# Mutating a minibinder against a transposase domain

The target is a transposase IS200-like domain-containing protein from Planctomycetaceae.

Target sequence: MTYSRRKTLRRFEKSRDAHELTFSCQGRRPLLVNDDWNRLLADHINQATSRHGYDLIAYVFMPEHVHLLVLPHEKCRSISVLLSGIKRPFSYRVKQILAESHDPLLDELTIQQRPGINAFRFWLEGAGYDRNLTNTQTFEAAIEYIHNNPARRGLCERAIDWRWSSARHFLEPGSQSDDSLPRLDSIPVQWKSTGNGFY

Starting binder: MTEEELEELLEEMRQELEEARKKHGGNSSGSSILSNLASVFREFQRVVNNPDDYSDEERKRRVKQYARIFKYLLNALDKRSR

Predicted complex (target, then binder):
Amino acid sequence: MTYSRRKTLRRFEKSRDAHELTFSCQGRRPLLVNDDWNRLLADHINQATSRHGYDLIAYVFMPEHVHLLVLPHEKCRSISVLLSGIKRPFSYRVKQILAESHDPLLDELTIQQRPGINAFRFWLEGAGYDRNLTNTQTFEAAIEYIHNNPARRGLCERAIDWRWSSARHFLEPGSQSDDSLPRLDSIPVQWKSTGNGFY
Amino acid sequence: MTEEELEELLEEMRQELEEARKKHGGNSSGSSILSNLASVFREFQRVVNNPDDYSDEERKRRVKQYARIFKYLLNALDKRSR
């Protein structure tokens, strides 16, 4: 006979999970191949993580979507607030840029929400993907998955060859920093594996 | 790659971009991919034409990256036209 009542409540009270987040461009279009827009996105990631109480551990900007791995601070806002703080101001600025340059992409990304109501959509509607990570094994596996995504897709030979990725920071520590990239935070000791990864 | 091979690749990509514009340029569904394709071509051209702005290793890396993104976007454009 097993004694395991209230484990769900106990787990909720003790855990500040890491979050693997994925959000995609509208229509899964390859819109994130513009270095100026990727610099802008990096700025909004930096502002939102700082403002809403998250450490950024790893990232990759794929042509059609973004992966982030974040750790909440003790006093953090919700993931929904974090994501809105990234996606909304970025979309607004890109909309302005497209309008100022008379770029036909503006119309292509403007969809009818209801009869008579149109909305500019850079990102797919919805929360995207949010996966809770509770142990070092899944945390480290997520980092490797994020970093290897461009090579797996044939966009580069090695993870470090993709500019818009945290891979170089991990694999070539001490290399020259690039201020146009998202700012990374240190991994806390309790999230590092010592080779076993069981805890 | 030699400089001559880079110039040949640049011209091939230019021709592919022009062909993509003719095939898809009257179609609004391909417009964003065409714009991104042109942007990637301009960045590739910049790297090829300005060798002194990059270390040899960095230049090789950027050339490979932009060429692969260009091919990736061409494939995406073909998928949307199916």
């Amino acid at each position: 006979m097993t004694y395991s009542r209230r484990k769900t409540l106990r787990r909720f009270e003790k855990s500040r999970d890491a979050h693997e987040l994925t959000f995609s461009c509208q229509g899964r279009r390859p819109l994130l191949v513009n270095d100026d827009w990727n610099r802008l996105l990096a700025d909004h990631i930096n502002q939102a993580t700082s403002r809403h109480g998250y450490d950024l551990i790893a990232y990759v900007f794929m042509p059609e979507h973004v992966h982030l791995l974040v750790l909440p601070h003790e006093k953090c806002r919700s993931i929904s607030v974090l994501l809105s703080g990234i996606k909304r101001p970025f979309s607004y600025r890109v909309k302005q840029i497209l309008a100022e340059s008379h770029d036909p992409l503006l119309d292509e990304l403007t969809i009818q929400q209801r009869p008579g109501i149109n909305a500019f959509r850079f990102w797919l509607e919805g929360a995207g993907y949010d996966r809770n990570l509770t142990n070092t094994q899944t945390f480290e596996a997520a980092i490797e998955y994020i970093h290897n995504n461009p090579a797996r897709r044939g966009l580069c030979e090695r993870a470090i060859d993709w500019r818009w990725s945290s891979a170089r920071h991990f694999l070539e520590p001490g290399s020259q920093s690039d201020d146009s990239l998202p700012r990374l935070d240190s991994i806390p000791v309790q999230w590092k594996s010592t080779g076993n990864g069981f805890y | 790659m030699t400089e001559e091979e880079l110039e040949e690749l640049l011209e091939e990509m230019r021709q592919e971009l022009e062909e993509a514009r003719k095939k898809h340029g009257g179609n609004s569904s391909g417009s964003s991919i065409l714009s991104n394709l042109a942007s990637v071509f301009r960045e590739f051209q910049r790297v090829v034409n300005n060798p002194d702005d990059y270390s040899d290793e960095e230049r090789k890396r950027r050339v490979k990256q932009y060429a692969r993104i260009f091919k990736y976007l061409l494939n995406a454009l073909d998928k949307r036209s199916r």

All structures and binding outcomes described here are computed predictions, not measurements.

## Helix 3 and the target's loops

What happens when the binder's third helix takes E57->W and L73->M together? The modelled interface deteriorates. E57 only grazed target R158, while L73 rested against target P30. The variant has no dependable placement on the target, and either mutation could be responsible.

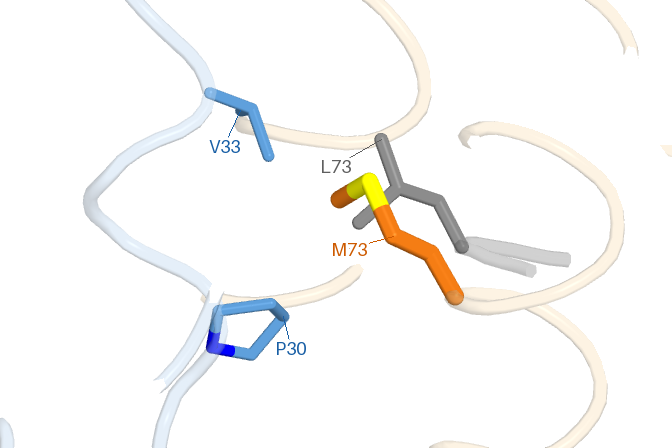
L73->M near target P30 and V33, with the old side chain gray, the new one orange and target residues blue. Throughout, dashed lines are the polar contacts of just the one model drawn; some don't hold up in repeat predictions, and the text doesn't count them.

How does Y72->D fare on the same helix? It is predicted to diminish binding. The tyrosine lay against target P63, E64 and L155 and hydrogen-bonded to E64, whereas the variant finds no clear position. Aspartate probably covers too little surface and brings a negative charge toward E64.

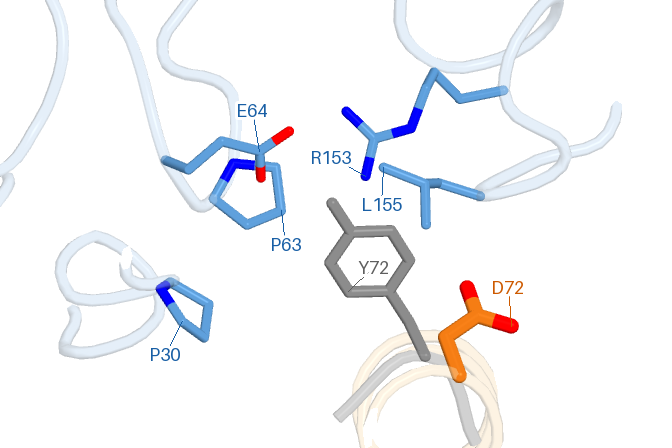
Y72->D with target P30, P63, E64, R153 and L155.

## Around target D35 and R163

What does E43->Q do in helix 2? It is predicted to boost binding greatly. The glutamate sat near target D35, acid facing acid. Glutamine removes that charge and hydrogen-bonds to the backbone of target V33 and D35, which likely outweighs a lost contact between binder S32 and target L105. This design becomes the template, the base for further mutations.

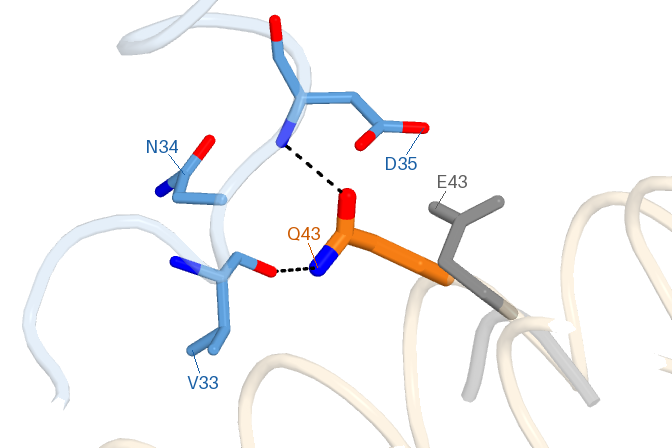
E43->Q beside target V33, N34 and D35.

Does removing a charge from helix 3, with R62->N, have a similar effect? No, it is predicted to be strongly deleterious. R62 lay near the like-charged target R163, yet with asparagine no reliable complex emerges. The contacts do not explain this result.

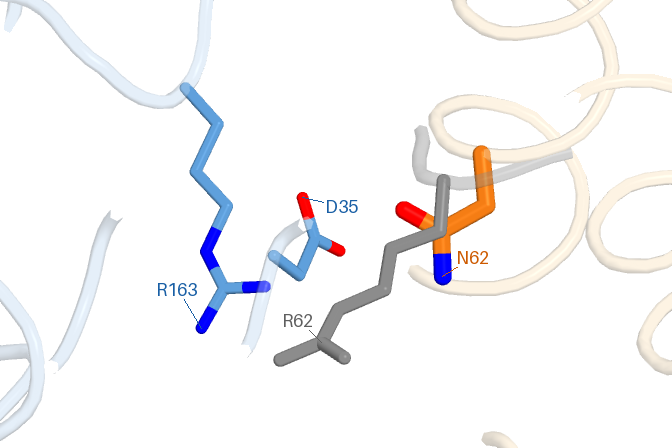
R62->N near target D35 and R163.

## The hydrophobic patch and its rim

What follows from pairing R61->Q with I69->M in helix 3? The modelled interface deteriorates sharply. R61 leaned on target R168 despite their shared charge, and glutamine makes no lasting contact. Methionine keeps the isoleucine's contacts with target V33 and W162 and adds P63, but binder R68 loses target L155. The two mutations' effects cannot be separated.

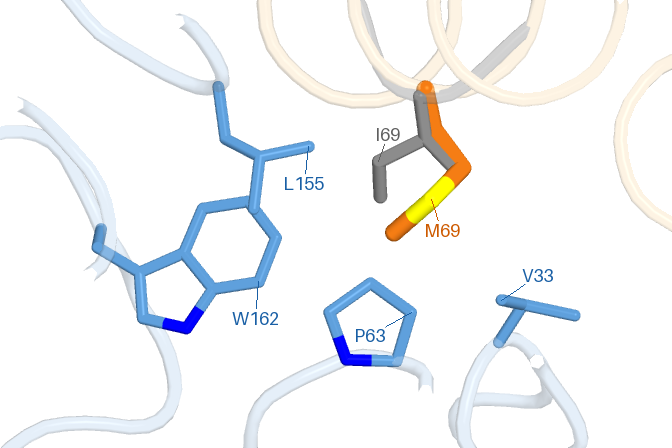
I69->M among target V33, P63, L155 and W162.

And S31->N in helix 2, combined with Y72->K? This pair is predicted to destabilize the complex severely. S31 hydrogen-bonded to target E108, and Y72 covered target P63, E64 and L155; the variant cannot be placed with any certainty. Lysine might complement E64, but it lacks the ring's flat surface, a plausible cause that this trial does not isolate.

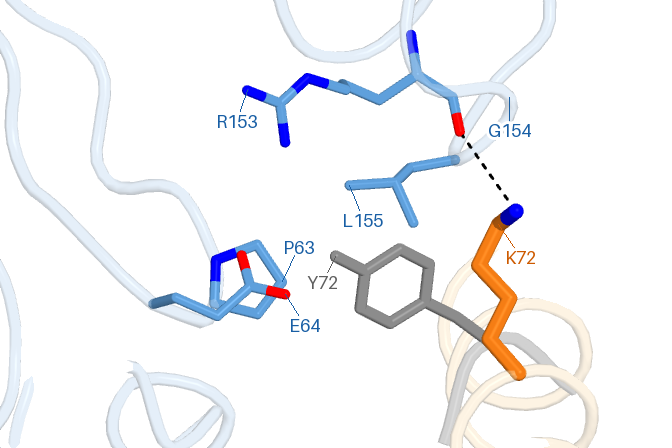
Y72->K with target P63, E64, R153, G154 and L155.

## Helix 2 along the target's surface

What comes of S39->Q? It is predicted to be beneficial. Serine hardly reached target N34, while the longer glutamine settles against it, and binder Q43 now also rests on target D35. Extra reach without extra charge seems to suit this spot. The template now carries Q39 and Q43.

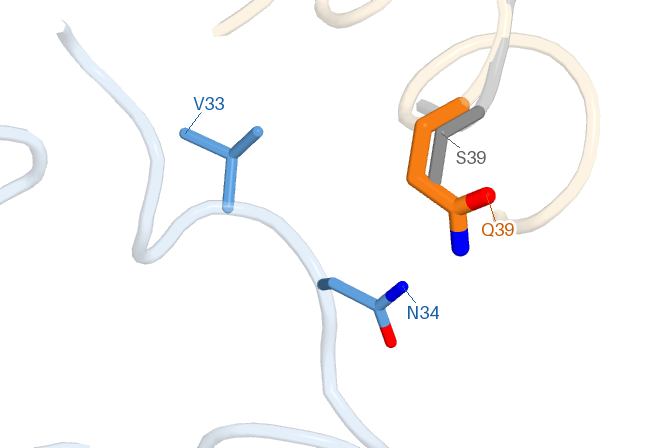
S39->Q beside target V33 and N34.

How does the complex respond to S31->D? The mutation is predicted to be neutral. The serine's hydrogen bond to target E108 gives way to a glancing contact, suggesting that this bond contributes little. The template keeps serine.

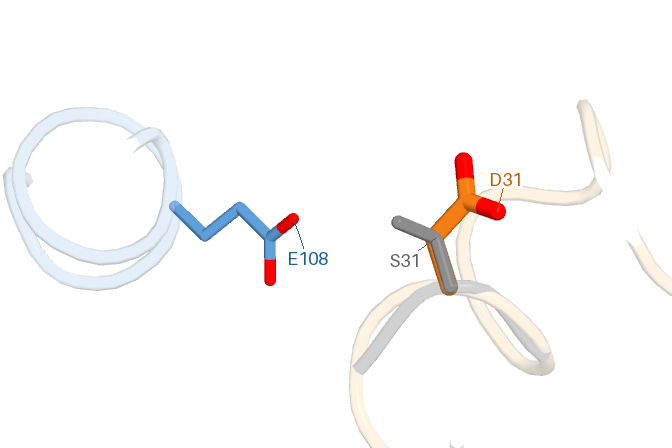
S31->D near target E108.

What if N36->D and Q43->S arrive together? They are predicted to diminish binding greatly. Binder N36 lay on target P30 and V33; aspartate keeps P30 and forms a salt bridge with target R29. Serine, however, holds none of Q43's contacts, including its backbone hydrogen bonds. The binder shifts, gaining a salt bridge from its E58 to target R163 but losing Q39's contact with target N34. Shortening Q43 is a likely cause, though it is not tested alone.

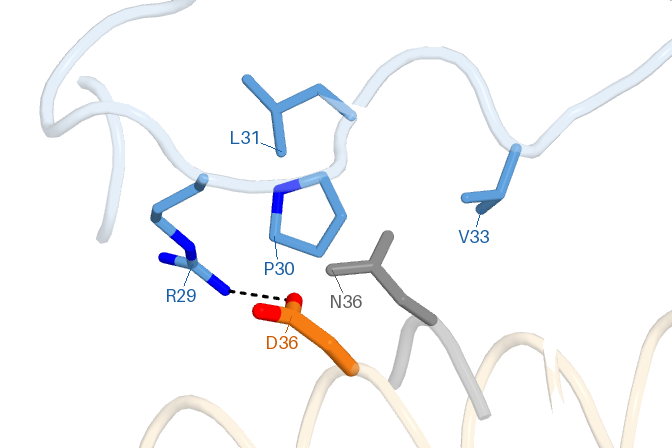
N36->D with target R29, P30, L31 and V33.

## Helix 3, from target D35 to W162

What does Y66->H change? The modelled interface is about as good as before. Tyrosine both hydrogen-bonded to target D35 and lay against it, while histidine keeps only the bond, which apparently suffices. Y66 stays in the template.

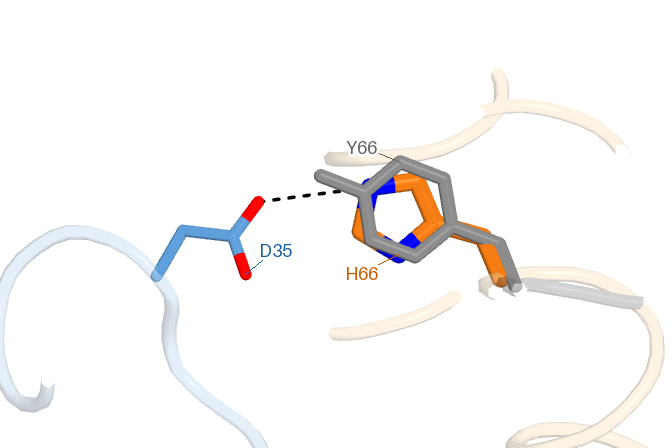
Y66->H beside target D35.

Next door, what is the effect of Q65->R? It is predicted to destabilize the complex markedly. Glutamine rested on target W162 and hydrogen-bonded to the backbone of R163. Arginine keeps W162 but loses that bond and sets its charge beside R163's. The disturbance seems to spread, as binder Q43 loses both backbone bonds and Y66 no longer lies against target D35.

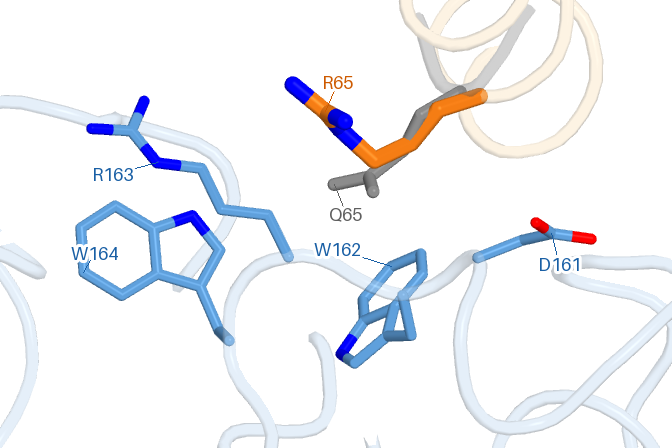
Q65->R with target D161, W162, R163 and W164.

One helical turn along, how does I69->Y perform? The modelled interface deteriorates badly. Isoleucine fitted against target V33 and W162, and with tyrosine no trustworthy arrangement appears. The rigid ring is probably too bulky for this space.

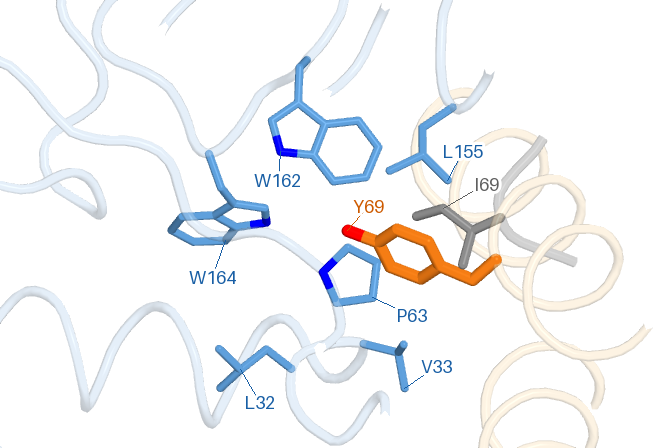
I69->Y among target L32, V33, P63, L155, W162 and W164.

What about S32->K in helix 2 together with Q65->V? The combination is predicted to be highly deleterious. Binder S32 hydrogen-bonded to target R29, and Q65 to the backbone of target R163; the variant's position is unresolved. Lysine could repel R29, and valine's side chain cannot hydrogen-bond, so either may be at fault.

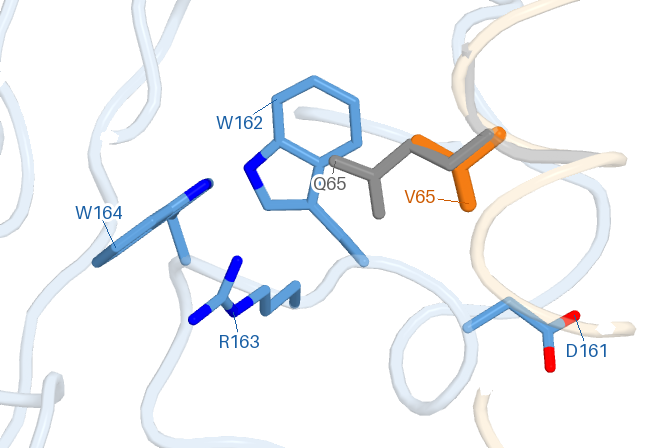
Q65->V, with the variant laid onto the earlier design's pose, near target D161, W162, R163 and W164.

## Returning to the hydrophobic patch

Where does Y72->H lead? It is predicted to diminish binding steeply. The tyrosine's contacts with target P63, E64 and L155 give way to no well-defined complex. Histidine is aromatic, but probably too short to cover this surface and also bond to E64.

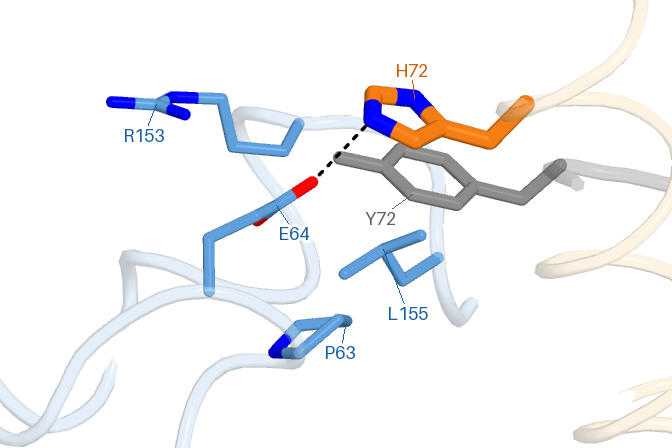
Y72->H with target P63, E64, R153 and L155.

What is the result of I69->D? A large destabilization of the complex is predicted. Isoleucine met the nonpolar side chains of target V33 and W162, and the variant has no convincing fit. Burying a charge there is likely costly, so this position appears sensitive to polarity as well as size.

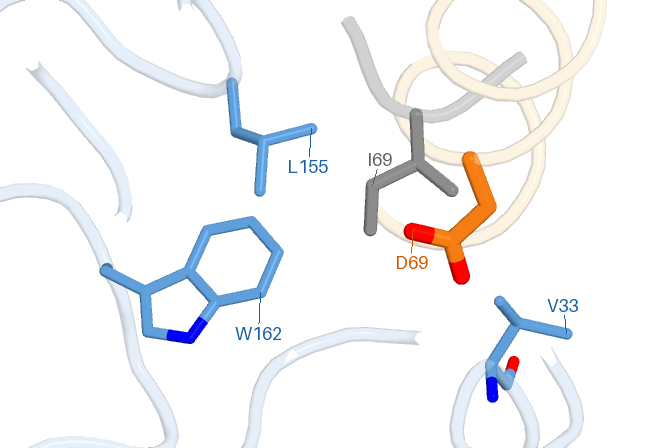
I69->D among target V33, L155 and W162.

How do R46->F in helix 2 and Y72->W do as a pair? The modelled interface deteriorates drastically. R46 only brushed target D36, whereas Y72 was closely engaged, and the variant's placement is uncertain. Tryptophan is larger and lacks the hydroxyl that can bond to target E64. That fits the other results at position 72, although R46->F may contribute.

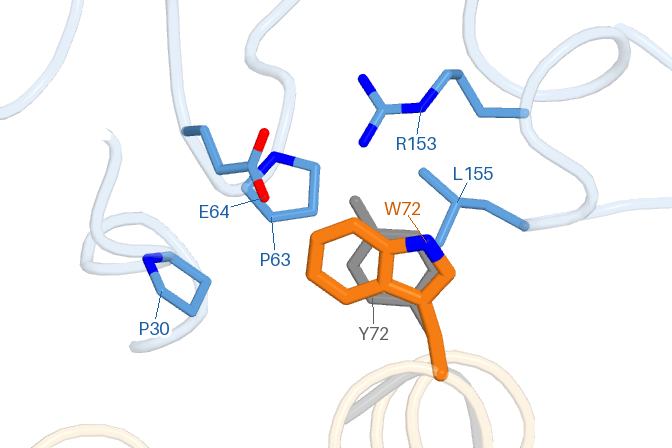
Y72->W with target P30, P63, E64, R153 and L155.

## The early turns of helix 2

What do the neighbouring mutations S35->R and N36->G bring? Together they are predicted to boost binding. Binder S35 had no regular partner, but arginine forms salt bridges with target D103 and E108 and lies along L105. Glycine gives up the asparagine's contact with target P30 and only skims V33, which binder Q39 now rests against. The salt bridges are a plausible source of the gain, though neither mutation is tested alone. Both enter the template.

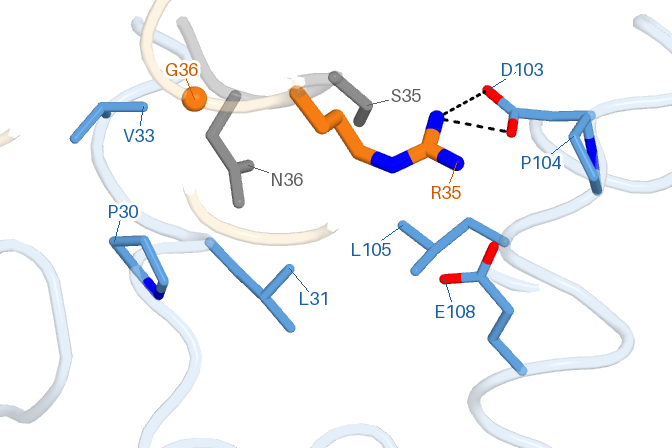
S35->R and N36->G with target P30, L31, V33, D103, P104, L105 and E108.

## What this target wants from a binder

The best design carries S35->R, N36->G, S39->Q and E43->Q, and its modelled interface is far better than the starting one.

Final binder: MTEEELEELLEEMRQELEEARKKHGGNSSGSSILRGLAQVFRQFQRVVNNPDDYSDEERKRRVKQYARIFKYLLNALDKRSR

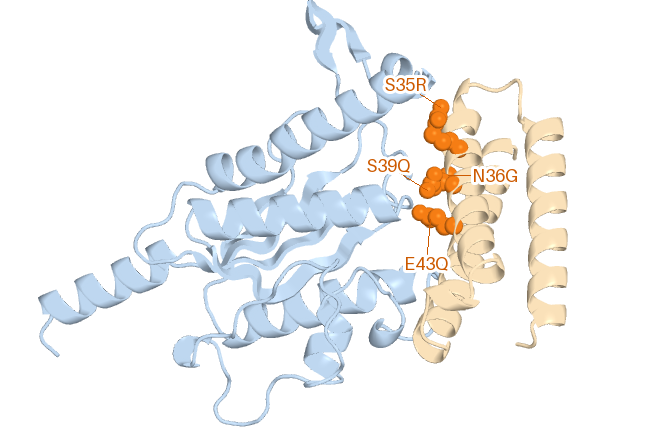
The final complex, with the target pale blue, the binder pale orange and side chains that differ from the start as orange spheres.

On binder helix 3, the predictions favor keeping a compact hydrophobic isoleucine at 69 against target V33 and W162, and tyrosine at 72 over target P63, E64, R153 and L155. They also favor a neutral glutamine at 65, bonding to the backbone of target R163. Binder L73 on target P30 and binder R68, salt-bridged to target E157, round out this face. Position 66 accepts tyrosine or histidine as a partner for target D35.

On helix 2, they favor long, uncharged polar side chains at 39 and 43, along target V33 to D35. Arginine at 35, tested only with glycine at 36, suits the acidic target residues D103 and E108.

The predictions argue against an acid at binder position 43, arginine at 65, a bulky ring or negative charge at 69, and every replacement tried at 72. They also caution against removing a residue just because it lies near a like charge: binder R62 sits close to target R163, yet replacing it with asparagine is predicted to cost a great deal.